Target: UPF0102 protein SAMN05880556_103358, from Alphaproteobacteria: MRARSNWGREAVGKTRNRIDRRRAERLGRLAELACRLVLWLKGYRILATRLRLPVGEIDIIAAKGRVLAVVEVKARASLPQALAALPQTSWRRRHAAISHFVARRPHLGHHAIRFDLMVVLPRRLPRHIKDVWRLEN
Starting binder, a nanobody numbered sequentially along its chain: QVQLQESGGGLVQPGGSLRLSCAASGSTSGLLGSGWYRQAPGKQRELVAAILFLGLTDYADSVKGRFTISRDNAKNTVYLQMNSLKPEDTAVYYCTAVDPRRQKKYWGQGTQVTVSS

Co-folded model of the target and the binder:
């Protein structure tokens, strides 16, 4: 009769969850790096990455000409899955964060703010989809 | 500091092929992405091919299936194989490379490709 304690099963589960979490974090960093490289090759200047404020967060802030792109990075198996996963309320947090960022940087005051999505697909360069959200009213 | 040197441009007939090379020298260990731009007279410069660290590639629609970007890590050289060339491919081709740690983007001086019928 096999005696399997909750301790053994729980310990294995916690170790696997910890390893999975660290792998997911590393993959997220690699996805964001790939996006920054694509943006840079497309002529954008990267102003900030991984901005985290109480009011909101932004994965990448990049500028090209008079456009200030607020970029959300999503790693998904397919483009339809990435588009289906766009949460409406999360863009308001990006808007709050970019408003705070610009308020402290007067030279950005006349840039047109654009909210973009970059989808990281398996074994493909990130897809850059411009202007995916606008603030109503 | 990184220097990029293009070579392989020239005059070619429509339907022909050319292979461009972009050799990187200097502090190249931080380069994580490279690309080829082209600029025809009177037109805006356009990105035609890109390659990232680990070999991921993408192309402009106008060159898909005809152009192939590749990298030889041992030689620090990026290639653009251009097949089935058309007169509209006539342009100065520029190599670029990016170093995210130094926050630097580098450009070559360009190489002329002329496709003449």

Every structure and binding effect below was computed, not measured, and any of them could be wrong.

## Mutant 1: Lys105Leu

Lys105Leu was evaluated for its effect on binding to the target, and the predicted call was favorable. It became the running best. Position 105 lies in CDR3. The lysine side chain had hydrogen-bonded to the backbone of the target's Trp40 and Leu41 and packed against Trp40. Leu105 gave up the hydrogen bonds and packed on both residues instead. The likely reason is that an apolar side chain suits this greasy surface better than a charged one.

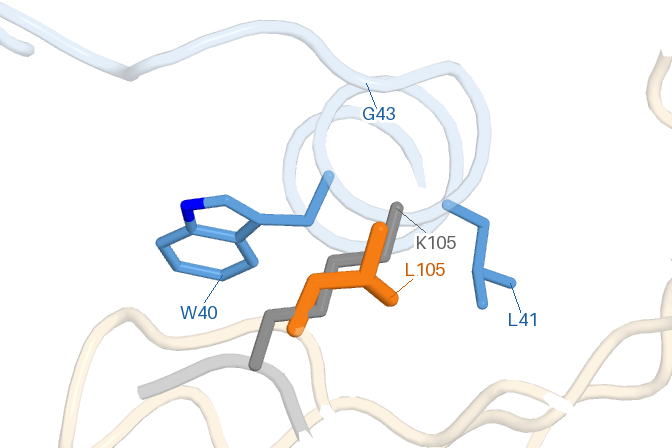
Close-up of Lys105Leu with target residues Trp40, Leu41 and Gly43; the old side chain is gray, the new one orange and the target blue. Here and below, any dashes link polar atoms that lie close in one sampled model; the discussion ignores those that don't recur across predictions.

## Mutant 2: Gly33Ala and Gly35Val

When introduced together into this binder, Gly33Ala and Gly35Val were predicted to impair binding to the target severely. The running best stayed as it was. Both glycines sit in CDR1, where each made only slight contact with the target's Leu41. With both replaced, the model could not place the binder with confidence. Added bulk in a tight spot may be to blame, but the pair does not show which substitution did the harm.

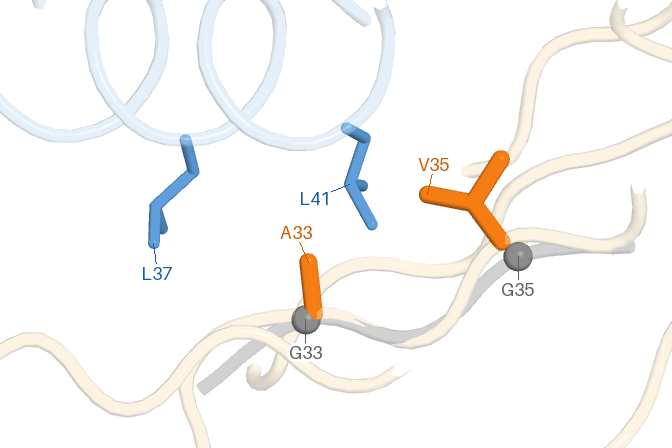
Close-up of Gly33Ala and Gly35Val near target residues Leu37 and Leu41, with the mutant laid onto the earlier design's pose.

## Mutant 3: Leu32Phe, Ala50Phe and Asp58Glu

Model output for Leu32Phe, Ala50Phe and Asp58Glu: severely impaired binding to the target. The mutant was dropped. Leu32, in CDR1, had packed on the target's Leu33 and Leu37. In CDR2, Ala50 grazed Leu41 and Leu125, while Asp58 packed on Leu125. None of these contacts could be reliably assigned afterward. All three new side chains are larger, so crowding is a fair guess, though the blame cannot be divided among them.

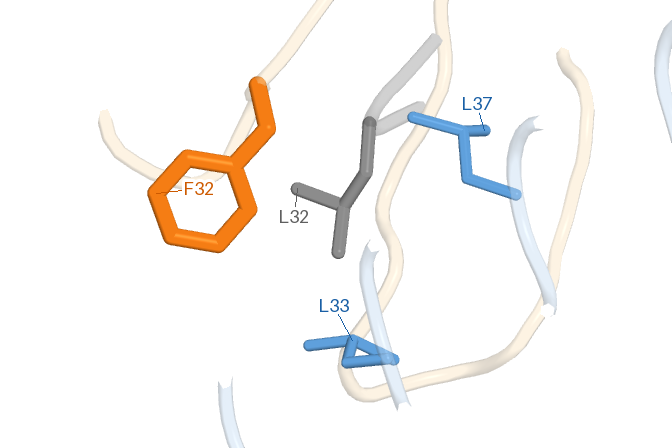
Close-up of Leu32Phe with target residues Leu33 and Leu37.

## Mutant 4: Thr57Tyr and Gln103Glu

By the model's reckoning, the variant with Thr57Tyr and Gln103Glu was a stronger binder than the running best, and it took that place. Residue 57, in CDR2, touched the target's Leu125 only lightly, both as threonine and as tyrosine. Residue 103, in CDR3, packed on Trp40 before and after. With the listed contacts essentially unchanged, they do not explain the gain, nor do they say which substitution supplied it.

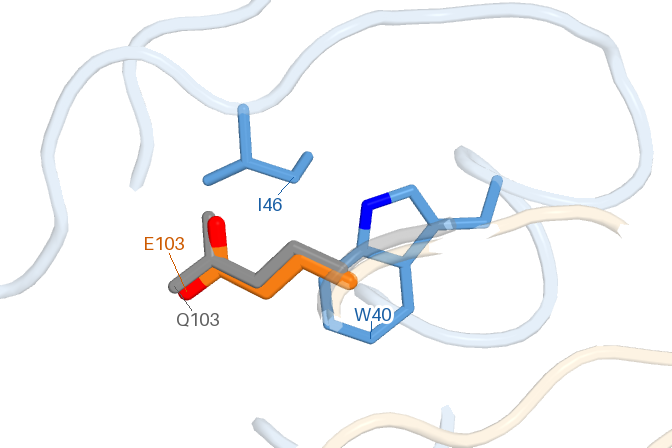
Close-up of Gln103Glu with target residues Trp40 and Ile46.

## Mutant 5: Leu52Trp

Leu52Trp was evaluated for its effect on binding to the target, and the predicted call was strongly unfavorable. The running best was kept. Leu52, in CDR2, packed on the target's Ala34, Leu37 and Leu125. With tryptophan there, no trustworthy placement emerged. Both side chains are largely apolar, so size is the likelier problem: tryptophan is probably too big for the space leucine filled.

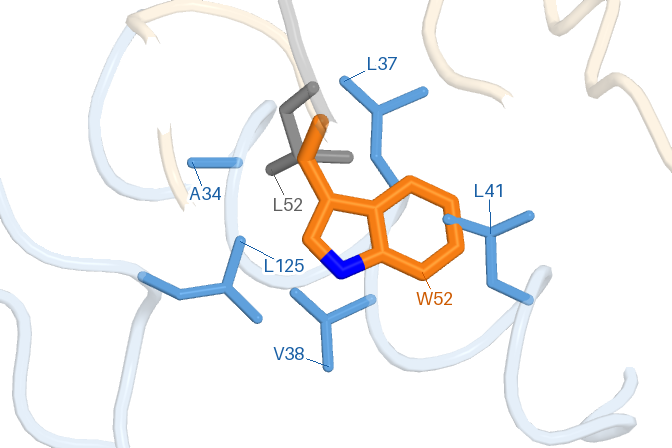
Close-up of Leu52Trp near target residues Ala34, Leu37, Val38, Leu41 and Leu125, with the mutant laid onto the earlier design's pose.

## Mutant 6: Asp58Leu

When introduced into this binder, Asp58Leu was predicted to impair binding to the target severely, and it was not carried forward. Asp58, in CDR2, packed on the target's Leu125. A leucine might have been expected to suit a leucine neighbor, yet the model lost its confident placement of the binder. Perhaps the aspartate's charge or polarity matters here, but its one listed contact does not show how.

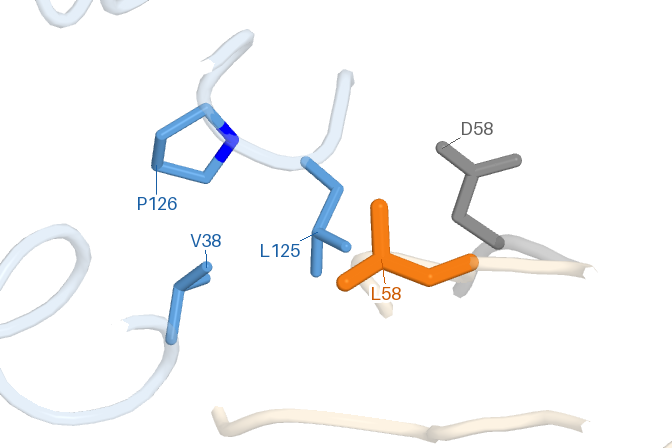
Close-up of Asp58Leu near target residues Val38, Leu125 and Pro126, with the mutant laid onto the earlier design's pose.

## Mutant 7: Pro100Phe

Model output for Pro100Phe: severely impaired binding to the target. The running best was unchanged. Pro100, in CDR3, had packed on the target's Leu33, Leu37 and Trp40. Phe100 still packed on Leu33 and Trp40 but no longer on Leu37. One lost contact seems too little to account for so large a predicted drop, and the remaining contacts offer no further explanation.

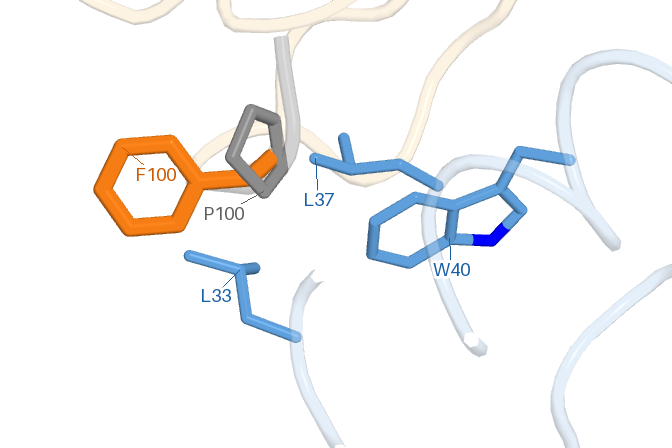
Close-up of Pro100Phe with target residues Leu33, Leu37 and Trp40.

## Mutant 8: Gly33Ala

By the model's reckoning, the Gly33Ala variant was a stronger binder than the running best, and it replaced it. This was one half of mutant 2, now tried alone in a background that also carried Tyr57 and Glu103. Gly33 had just brushed the target's Leu41, whereas Ala33 packed on both Leu37 and Leu41. The added methyl group probably supplies a small apolar contact. The result also shifts suspicion for the earlier failure toward Gly35Val, though the change of background leaves some doubt.

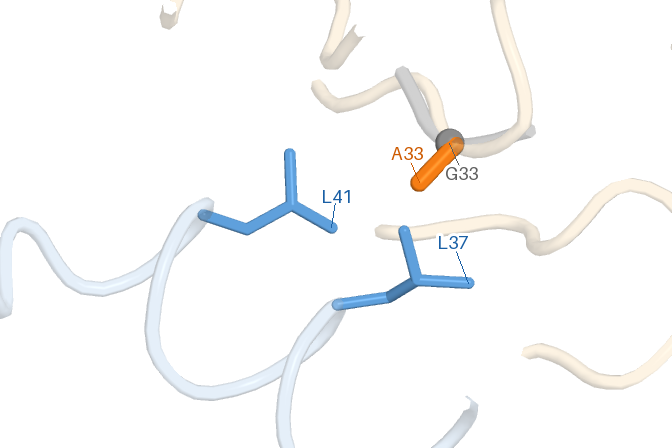
Close-up of Gly33Ala with target residues Leu37 and Leu41.

## Mutant 9: Leu32Phe and Gly35His

Leu32Phe and Gly35His were evaluated together for their effect on binding to the target, and the predicted call was strongly unfavorable. The running best held. In CDR1, Leu32 packed on the target's Leu37 and Gly35 lightly touched Leu41. Neither replacement could be placed with confidence. Both are bulkier, which may be the trouble, but the two effects cannot be separated.

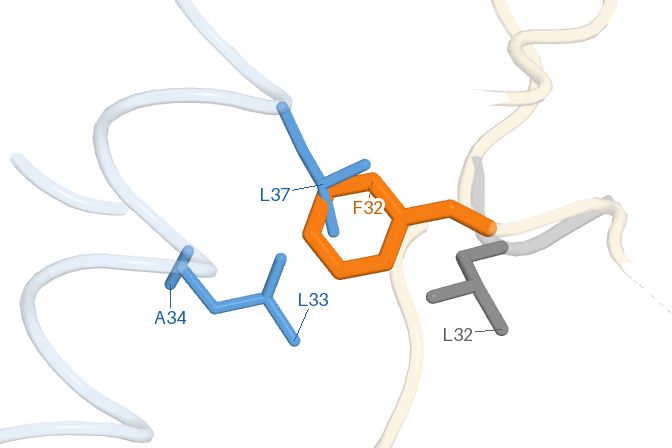
Close-up of Leu32Phe near target residues Leu33, Ala34 and Leu37, with the mutant laid onto the earlier design's pose.

## Mutant 10: Leu105Lys

When introduced into this binder, Leu105Lys was predicted to impair binding to the target severely, so Leu105 was retained. This substitution restored the starting residue in CDR3. Leu105 had packed on the target's Leu41. Lys105 recovered the side-chain hydrogen bonds to the backbone of Trp40 and Leu41, and packed on Trp40. Those polar contacts evidently did not compensate in the model, which again suggests that an apolar side chain fits better here.

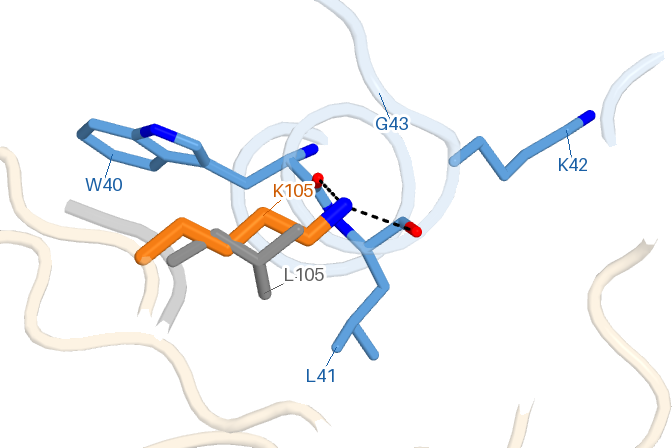
Close-up of Leu105Lys with target residues Trp40, Leu41, Lys42 and Gly43.

## Mutant 11: Glu103Ala

Model output for Glu103Ala: impaired binding to the target. The substitution was not kept. Glu103, in CDR3, had packed on the target's Trp40, and Ala103 made only marginal contact with it. Alanine is probably too short to cover the tryptophan's broad face as the longer side chain did.

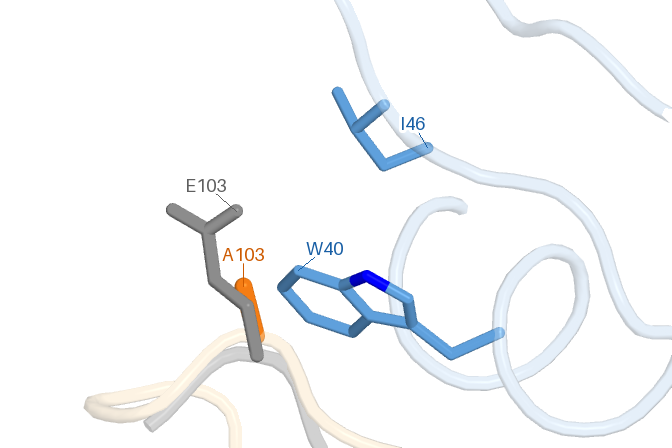
Close-up of Glu103Ala with target residues Trp40 and Ile46.

## Mutant 12: Phe53Tyr

By the model's reckoning, the Phe53Tyr variant was about as good a binder as the running best, which was left in place. Phe53, in CDR2, had only skimmed the target's Leu33, and Tyr53 held no steady contact with the target. Little contact was at stake, which may be why the added hydroxyl made no clear difference.

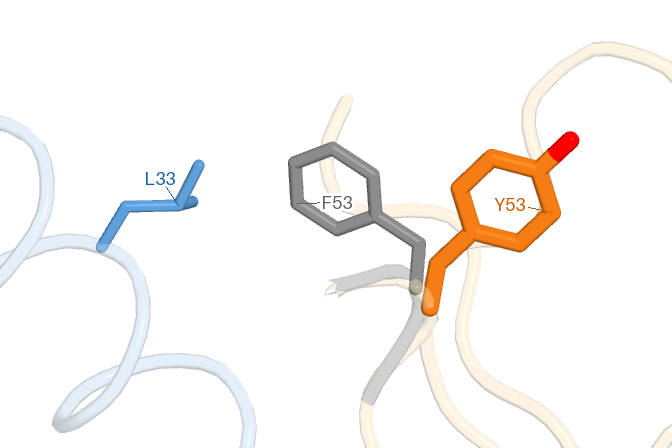
Close-up of Phe53Tyr with target residue Leu33.

## Mutant 13: Ser34Ile, Leu56Trp and Asp58Met

Ser34Ile, Leu56Trp and Asp58Met were evaluated together for their effect on binding to the target, and the predicted call was strongly unfavorable. The running best remained. Ser34, in CDR1, slightly touched the target's Leu41. In CDR2, Leu56 packed on Arg123, Arg124 and Leu125, and Asp58 on Leu125. The mutant had no dependable placement. Losing the aspartate is one plausible cause, given mutant 6, but the other two substitutions cannot be cleared.

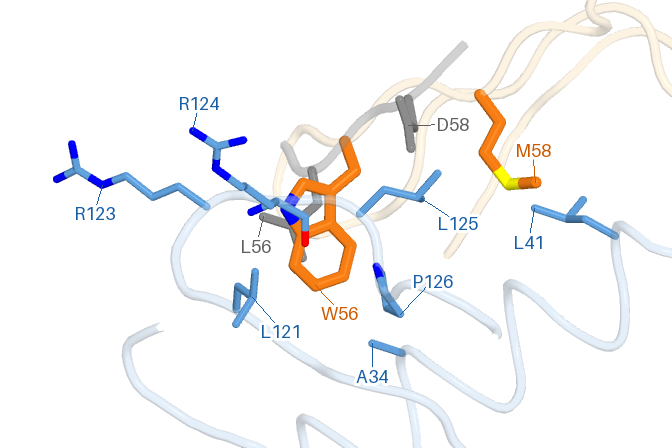
Close-up of Leu56Trp and Asp58Met with target residues Ala34, Leu41, Leu121, Arg123, Arg124, Leu125 and Pro126.

## Mutant 14: Ser34Trp, Tyr57Met and Pro100Tyr

When introduced together into this binder, Ser34Trp, Tyr57Met and Pro100Tyr were predicted to improve binding to the target, and the mutant became the running best. Trp34 touched the target's Leu41 as lightly as Ser34 had, and Met57 met Leu125 no more closely than Tyr57. In CDR3, Pro100 had packed on Leu37 and Trp40, while Tyr100 made only slight contact with them. The contacts therefore do not explain the gain, and none of the three can claim it.

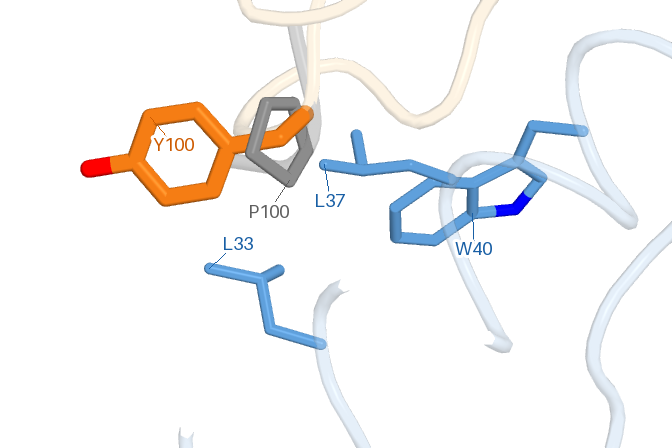
Close-up of Pro100Tyr with target residues Leu33, Leu37 and Trp40.

## Mutant 15: Phe53Trp, Leu56Phe and Tyr100His

Model output for Phe53Trp, Leu56Phe and Tyr100His: essentially unaltered binding to the target. The running best was kept. In CDR2, Phe53 had packed on the target's Leu33 and Leu37, and Trp53 added Leu30. Phe56 kept Arg123 and Arg124 but lost Leu125. In CDR3, His100 packed on Trp40, where Tyr100 had only lightly touched Leu37 and Trp40. Gains and losses may have offset one another, though the individual effects are hidden.

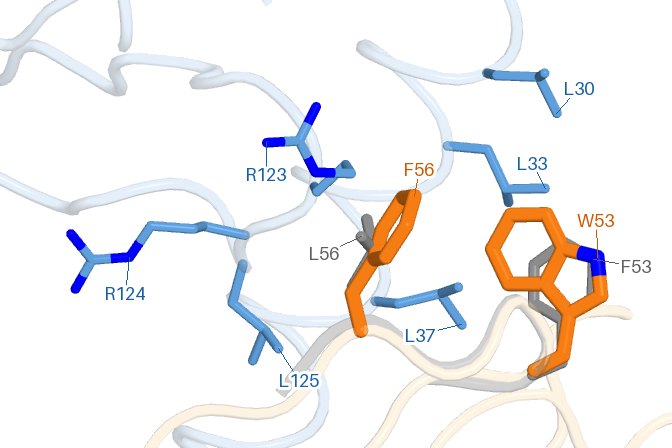
Close-up of Leu56Phe and Phe53Trp with target residues Leu30, Leu33, Leu37, Arg123, Arg124 and Leu125.

## Mutant 16: Ala33Pro, Val98Ile and Leu105Glu

By the model's reckoning, the variant with Ala33Pro, Val98Ile and Leu105Glu was a far weaker binder than the running best, and it was set aside. Ala33, in CDR1, had packed on the target's Leu37 and Leu41. In CDR3, Val98 packed on Trp40 and Leu41, and Leu105 on Leu41. All three contacts lost their confident placement. A charged glutamate among apolar neighbors is a reasonable suspect, but the trial does not isolate it.

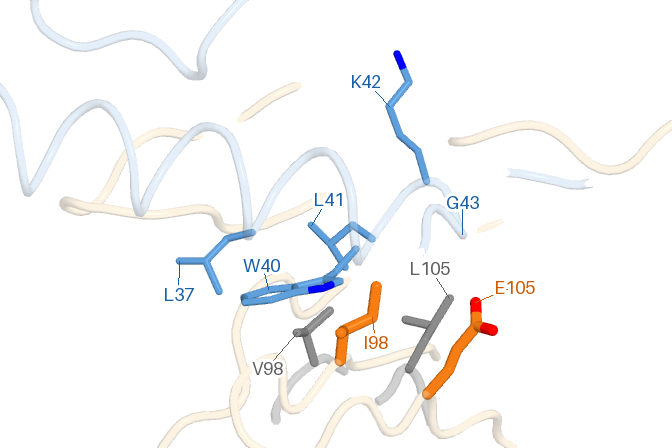
Close-up of Val98Ile and Leu105Glu near target residues Leu37, Trp40, Leu41, Lys42 and Gly43, with the mutant laid onto the earlier design's pose.

## Mutant 17: Val98Lys

Val98Lys was evaluated for its effect on binding to the target, and the predicted call was strongly unfavorable. Val98 stayed. In CDR3, the valine had packed on the target's Trp40 and Leu41. Lys98 kept only Trp40, and the binder's Glu103 lost its own packing on that tryptophan. A long, charged side chain is probably a poor match for this apolar spot.

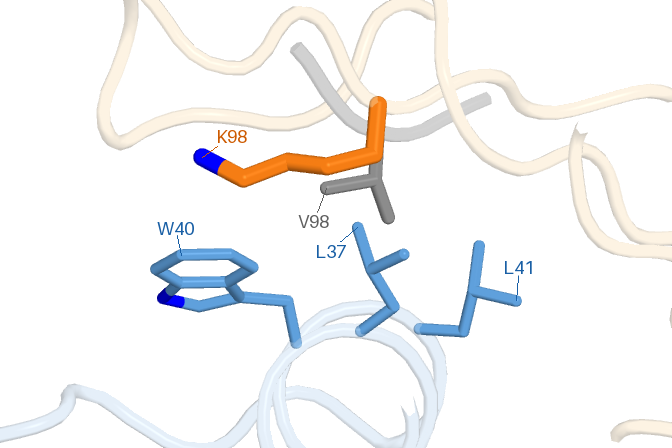
Close-up of Val98Lys with target residues Leu37, Trp40 and Leu41.

## Mutant 18: Val98Tyr

When introduced into this binder, Val98Tyr was predicted to impair binding to the target severely, and the running best stood. Val98's packing on the target's Trp40 and Leu41 was replaced by no placement the model could support. Tyrosine is much larger than valine, so lack of room is the likely difficulty.

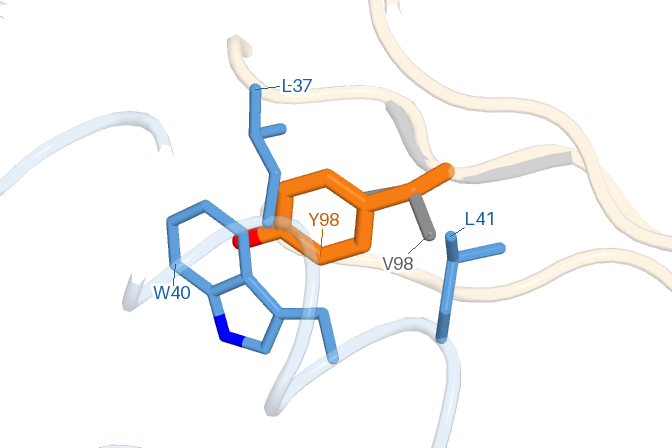
Close-up of Val98Tyr near target residues Leu37, Trp40 and Leu41, with the mutant laid onto the earlier design's pose.

## What this target wants from a binder

The overall best was mutant 14, predicted to bind far better than the starting design. It carries Ala33, Trp34, Met57, Tyr100, Glu103 and Leu105.

Final binder: QVQLQESGGGLVQPGGSLRLSCAASGSTSGLLAWGWYRQAPGKQRELVAAILFLGLMDYADSVKGRFTISRDNAKNTVYLQMNSLKPEDTAVYYCTAVDYRREKLYWGQGTQVTVSS

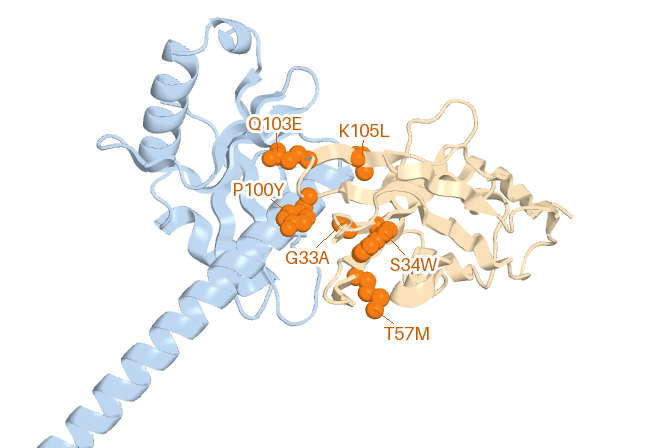
The whole final complex, with the target pale blue, the binder pale orange and the side chains that differ from the start shown as orange spheres.

The predictions favor compact, apolar side chains against the target's Leu37, Trp40 and Leu41. Position 105 wants leucine: lysine lost in both direct comparisons, despite its hydrogen bonds, and glutamate failed in company. Position 98 wants valine, since lysine and tyrosine each failed alone. Position 33 gains from alanine, while proline there was tried only within a failed group.

Leu52 fills its place beside Ala34, Leu37 and Leu125, and tryptophan should be avoided there. Leu32 is best kept, although phenylalanine was never tested there alone. The same caution applies to Gly35, whose valine and histidine replacements both appeared in failed pairs.

Asp58 is worth preserving: leucine failed alone, and glutamate and methionine failed in groups. At position 103, a side chain long enough to cover Trp40 is favored over alanine. Glutamate arrived there in a winning pair, so its advantage over glutamine is unproven.

Other positions look more forgiving. Phe53 tolerated tyrosine, and position 57 accepted tyrosine and then methionine within winning groups. Position 100 is harder to read: phenylalanine failed alone, yet tyrosine came in with a winning group. At position 56, leucine is the safe choice, as phenylalanine was neutral in company and tryptophan belonged to a failed group.